Scientist: The target is a bacterial helix-hairpin-helix domain-containing protein: MHTISGRRNHRGAVKAKRSRPPEELQNIPGVGPSLARDLTDLGYDRVSQLRGSDPEQMYQKLCALRGEHIDRCVLYVFRCAVYFAGNSVHDPELLKWWNWKDAK

The starting nanobody, numbered sequentially along its chain, is: QVQLVESGGGLVQAGGSLRLSCAASGFTSPPSYLAWYRQAPGKEREWVAAIGVFPRRIKYADSVKGRFTISRDNAKNTVYLQMNSLKPEDTAVYYCYVVTHLQYWGQGTQVTVSA

The two are predicted to dock like this:
């Protein structure tokens, strides 16, 4: 059993619909408990649900949801996350989220 | 517009060779990463080989080391994949992948390796 939330006020792992995404989502490079919660708030429960997502849209939606500017490094983590979810064999360099920053 | 045009796929017997090409055009920033990925029927896409530019490095997935060689012609903005000693397990759609400030995927070229 698990999380209590809510609207479920931080948790609510009940029978019908369990909310345990922080653990699986934390397998994504650069995703700790806070970002896993952010991904849950964006509607992602599982890594596979990130496939085909647009990291720019994810970042913009998160900024809107929080009502504040979010550090651009979060966008880089989202780019890495979509790459991670979309491939079964990865180039290790692309699992380093800082390599997803804009080129200059 | 950015374009990635793959070519060189086809049907080949096991033990044979193919050379894939990916001509890249329309970029306003130089590529920092060029790679080949592949997707077999019913499987998820997997990385095959890559060239990083800064720093320059060439790496291969374990399944293709010693058989495949990635290379690049900077003057032509073209990346190549020389595939030798092909196996039926190499059957897949092969995709070119290029990163600048954005990431781009090609449409893919089919490689079929018959026993």
């Amino acid at each position: 059993m698990h999380t209590i939330s809510g609207r479920r006020n931080h948790r609510g792992a009940v029978k019908a619909k369990r909310s345990r995404p922080p653990e699986e989502l934390q397998n994504i490079p650069g995703v700790g408990p806070s970002l896993a919660r952010d991904l849950t708030d964006l509607g992602y429960d599982r890594v596979s649900q990130l496939r085909g997502s647009d990291p720019e849209q994810m970042y913009q939606k998160l900024c809107a949801l929080r009502g504040e500017h979010i550090d651009r490094c979060v966008l880089y983590v989202f780019r890495c996350a979509v790459y991670f979810a979309g491939n079964s064999v990865h180039d290790p360099e692309l699992l380093k989220w800082w390599n997803w920053k804009d080129a200059k | 517009q950015v374009q990635l045009v793959e070519s060189g796929g086809g049907l080949v017997q096991a033990g044979g060779s193919l050379r894939l090409s990916c001509a890249a055009s329309g970029f306003t920033s130089p590529p920092s990463y060029l790679a080949w990925y592949r997707q077999a029927p019913g499987k998820e896409r997997e990385w095959v080989a890559a060239i990083g530019v800064f720093p320059r490095r060439i790496k291969y997935a374990d399944s293709v080391k010693g058989r495949f060689t990635i290379s690049r012609d900077n003057a032509k903005n073209t990346v190549y994949l020389q595939m030798n000693s092909l196996k039926p397990e190499d059957t897949a759609v092969y995709y070119c992948y290029v990163v600048t400030h954005l990431q781009y995927w090609g449409q893919g070229t089919q490689v079929t390796v018959s026993a």

Colleague: All the structures and binding effects we discuss are predicted rather than measured.

Scientist: What does R57->K in the binder's CDR2 do?

Colleague: It is predicted to strengthen binding, and this candidate becomes the baseline. Arginine forms a salt bridge with target D91 and rests against E93. Lysine keeps the positive charge but has no steady partner, so the contacts don't explain the gain.

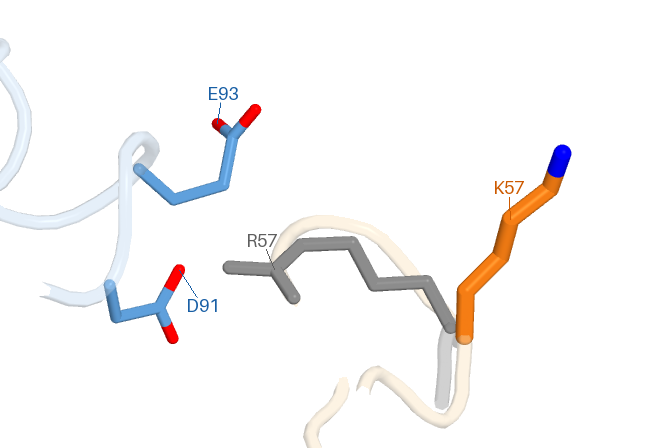
R57->K, with the old side chain in gray, the new one in orange, and target D91 and E93 in blue. These views use one predicted model apiece and draw its polar contacts as dashes; the text counts only contacts that most of the models share.

Scientist: And P55->Q, in the same loop?

Colleague: That candidate is expected to be a weaker binder. Proline lies against target E93, whereas with glutamine the binder's placement is uncertain. The baseline keeps proline.

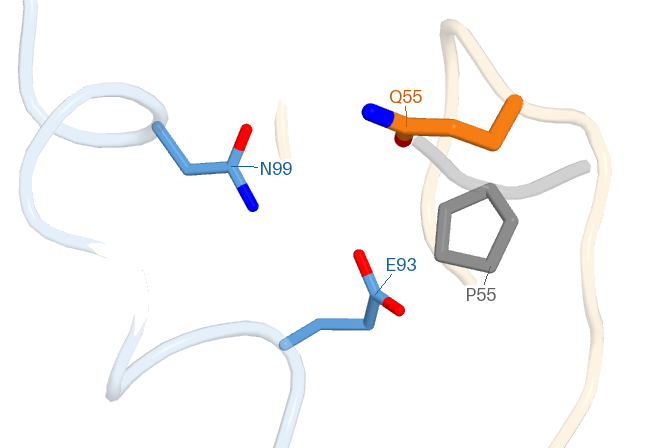
P55->Q beside target E93 and N99.

Scientist: What about an aromatic residue there, P55->Y?

Colleague: It is predicted to be neutral, so the baseline stands. Tyrosine makes no lasting target contact, and binder H101 loses its backbone hydrogen bond to target R79. Proline's contact with target E93 appears dispensable.

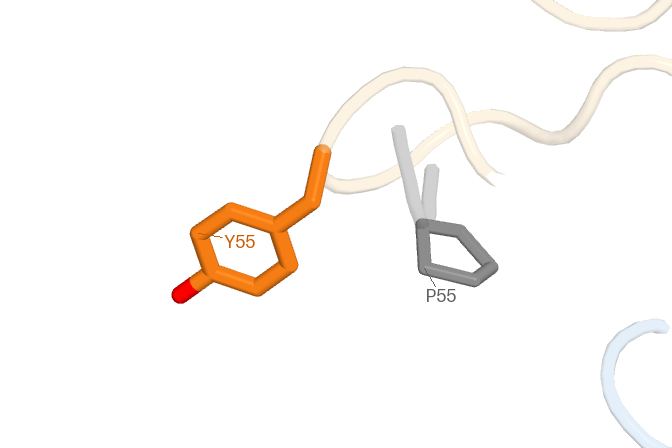
P55->Y, with the old binder overlaid on the new pose.

Scientist: How does the neighboring edit F54->S fare?

Colleague: The calculation disfavors it, and phenylalanine stays. Its ring meets target N99, while the small, polar serine finds no consistent partner. Lost contact surface may be the cost.

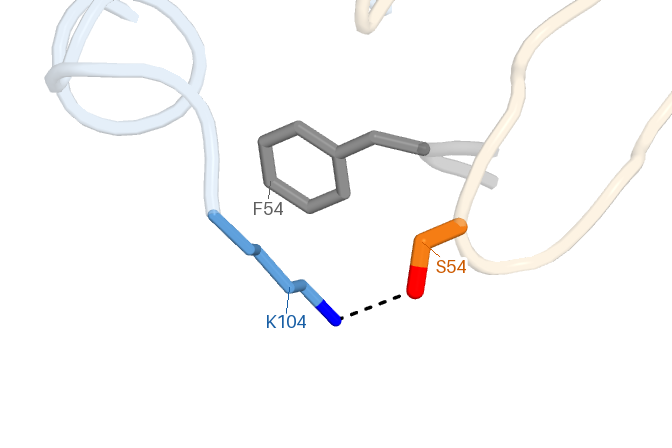
F54->S and target K104, with the old binder overlaid on the new pose.

Scientist: Back at binder position 55, what about P55->T?

Colleague: It is predicted to weaken binding greatly and is dropped. The arrangement with proline against target E93 gives way to an unreliable pose. Threonine's branching near the backbone may suit this loop poorly. Losing proline's rigidity can't be the whole explanation, since tyrosine is tolerated.

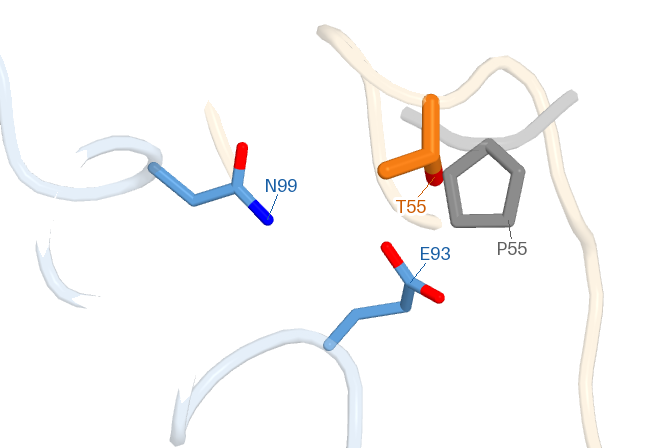
P55->T near target E93 and N99.

Scientist: And F54->I, also in CDR2?

Colleague: Isoleucine is expected to reduce affinity, so it isn't kept. Phenylalanine reaches target N99, but this candidate has no well-defined placement. Taken with serine, that suggests the flat ring offers something hydrophobicity alone doesn't.

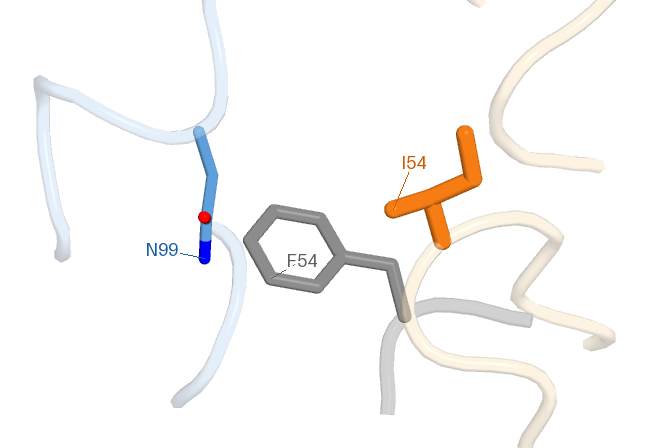
F54->I next to target N99.

Scientist: Moving to CDR3, what does Y97->W do?

Colleague: It is strongly disfavored by the calculation, leaving the baseline unchanged. The binder's tyrosine sits against target Y83, and with tryptophan the pose is unresolved. The larger double ring may not fit there.

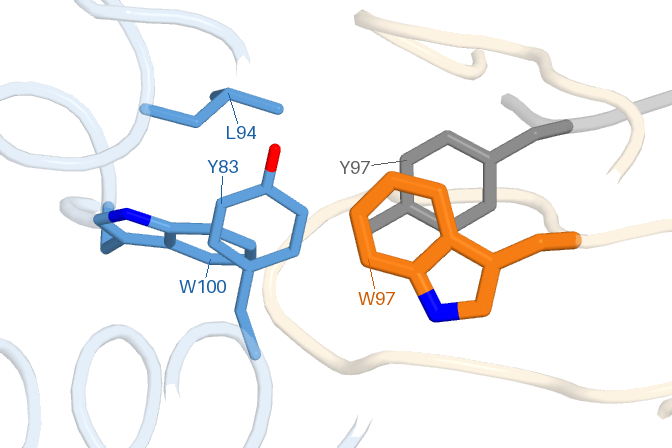
Y97->W among target Y83, L94 and W100.

Scientist: What if L102->G removes a CDR3 side chain?

Colleague: Predicted binding is about the same, and the edit isn't adopted. Leucine's contact with target E56 disappears. Binder H101 also loses its backbone hydrogen bond to target R79 but now touches target A103, which may compensate.

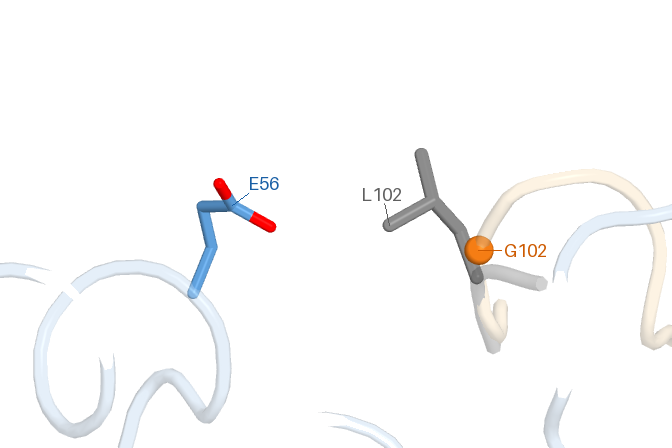
L102->G alongside target E56.

Scientist: How about Y33->F in CDR1?

Colleague: That is predicted to be highly deleterious and is set aside. Tyrosine hydrogen-bonds to target D91 and lies against D91 and L94. Without the hydroxyl, the binder can't be placed reliably. Perhaps a large ring beside that carboxylate is tolerated only if it offers a hydrogen bond.

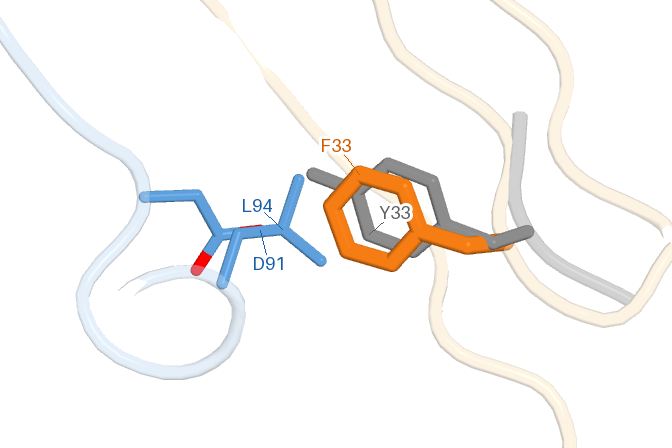
Y33->F with target D91 and L94, the variant overlaid on the earlier pose.

Scientist: What comes of K59->R in CDR2?

Colleague: It is expected to enhance affinity greatly, and joins R57->K in the baseline. Lysine forms a salt bridge with target E93. Arginine bridges to D91 instead while still touching E93. Its broad guanidinium group can donate several hydrogen bonds, which plausibly suits this acidic pair.

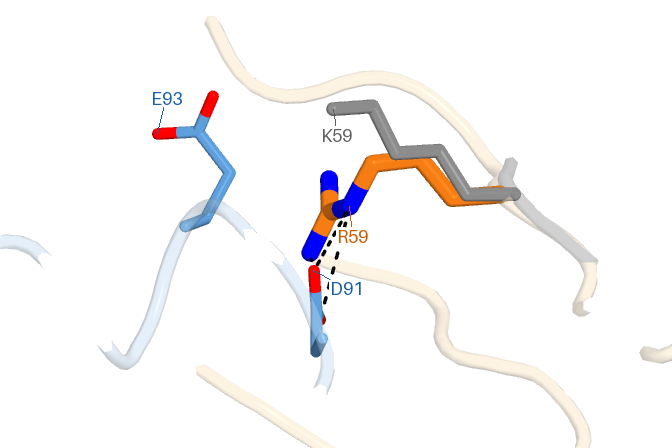
K59->R with target D91 and E93.

Scientist: And Y97->M, back in CDR3?

Colleague: Methionine is predicted to be beneficial and is carried forward. It preserves the contact with target Y83, while binder Q103 gains one with Y83 and binder H101 settles against target R79. Binder R45 loses a hydrogen bond to the backbone of target G86. Given the tryptophan result, a slimmer, flexible side chain may let the loop fit more closely.

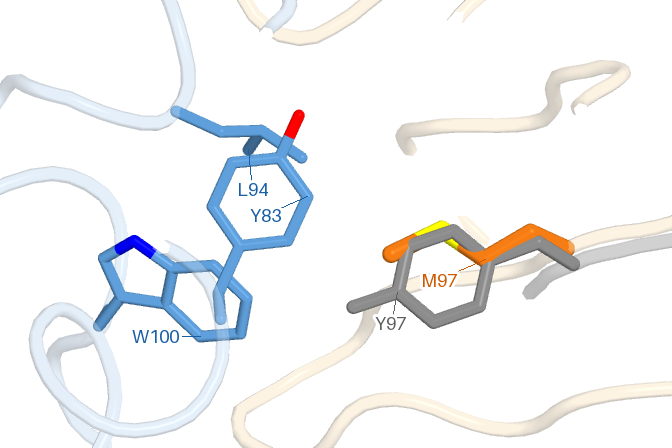
Y97->M among target Y83, L94 and W100.

Scientist: Further along that loop, what about H101->Y?

Colleague: This candidate is expected to be a much weaker binder, so histidine stays. Histidine contacts target R79 and D102, with a backbone hydrogen bond to R79. With tyrosine the binder docks differently, and the residue meets target P55, R79, V82 and W100 and makes a backbone hydrogen bond to N87. The bigger ring may be incompatible with the original arrangement.

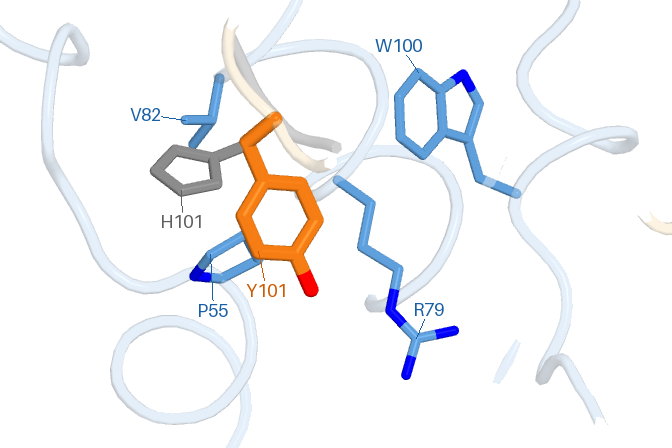
H101->Y with target P55, R79, V82 and W100, the old binder overlaid on the new pose.

Scientist: What does V99->Y do nearby?

Colleague: It is predicted to weaken binding sharply and isn't retained. Valine nestles against target L94 and W100. Tyrosine touches target Y83 and W100 and hydrogen-bonds to Y83's backbone, but the pose shifts. Binder M97 loses target Y83, and binder H101 loses its backbone hydrogen bond to target R79. The extra bulk seems to displace its neighbors.

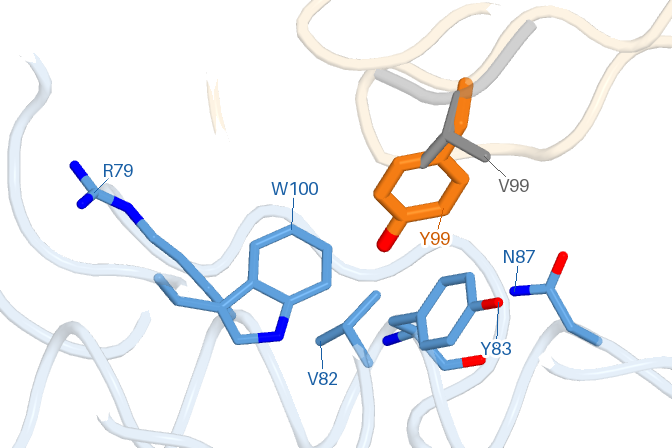
V99->Y with target R79, V82, Y83, N87 and W100, the old binder overlaid on the new pose.

Scientist: And A50->D, at the start of CDR2?

Colleague: The calculation heavily disfavors it, and alanine remains. Alanine only grazes target D91, and with aspartate no dependable pose emerges. Repulsion between two nearby carboxylates is a likely reason.

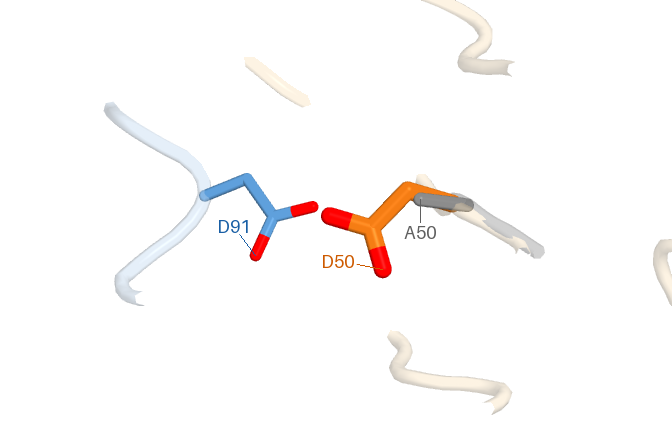
A50->D and target D91, with the variant overlaid on the earlier pose.

Scientist: How does H101->N in CDR3 compare with the baseline?

Colleague: Affinity is expected to be essentially unchanged, so the baseline holds. Asparagine reproduces histidine's contacts with target R79 and D102, including the backbone hydrogen bond to R79. Either compact polar residue seems to fit where tyrosine doesn't.

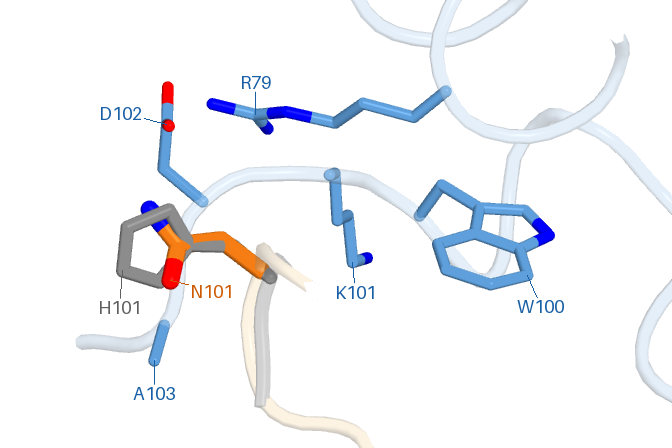
H101->N amid target R79, W100, K101, D102 and A103.

Scientist: Returning to CDR1, what about Y33->V?

Colleague: Valine is predicted to strengthen binding and enters the baseline. It gives up the hydrogen bond to target D91 and only brushes D91 and L94. Elsewhere, binder K57 gains a salt bridge with target E93, binder R59 presses against D91, and binder W47 adds contact with target V89. Tyrosine's hydrogen bond is therefore not essential in the model. Removing the ring may let neighbors close in, whereas phenylalanine keeps the bulk without the bond.

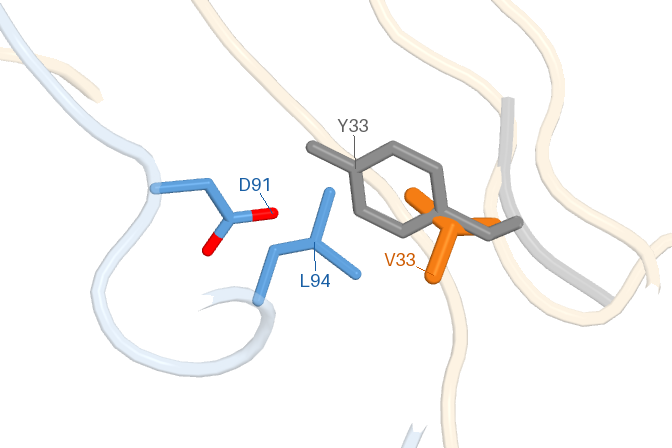
Y33->V beside target D91 and L94.

Scientist: Which candidate is best overall?

Colleague: The one carrying Y33->V/R57->K/K59->R/Y97->M. It is expected to be a much stronger binder than the starting nanobody, and its interface is modelled with confidence. Its sequence is: QVQLVESGGGLVQAGGSLRLSCAASGFTSPPSVLAWYRQAPGKEREWVAAIGVFPRKIRYADSVKGRFTISRDNAKNTVYLQMNSLKPEDTAVYYCMVVTHLQYWGQGTQVTVSA

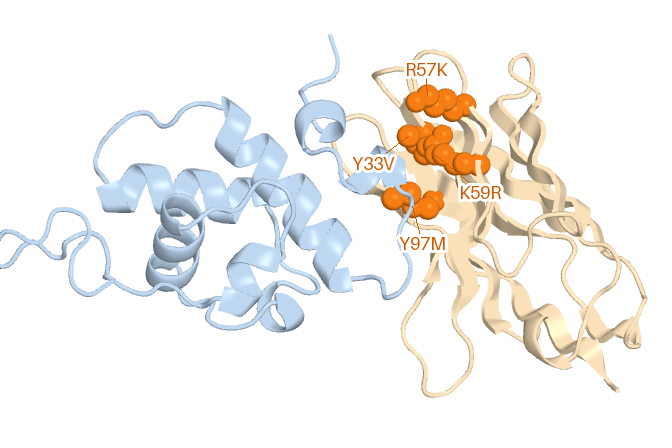
The whole final complex, with the target pale blue, the binder pale orange, and side chains that differ from the start as orange spheres.

Scientist: So what does this target want from a binder?

Colleague: The predictions favor positive charge facing target D91 and E93, particularly arginine at binder position 59, along with lysine at 57, even though that lysine also lies near target K96. Against target Y83, L94 and W100, they favor moderately sized hydrophobic residues, binder M97 and V99, supported by Q103. Histidine or asparagine at binder position 101 suits target R79 and D102.

The framework carries much of the modelled interface too, although no edit tests it. Binder R45 and W47 pair backbone to backbone with target S88 and V89, binder Y37 hydrogen-bonds to target Y83, and binder E44 forms a salt bridge with target R51.

Elsewhere on the binder, the calculation prefers valine at 33, phenylalanine at 54, and proline or tyrosine at 55. It argues against phenylalanine at 33, aspartate at 50, glutamine or threonine at 55, and larger aromatic residues at 97, 99 or 101, even when they offer new contacts.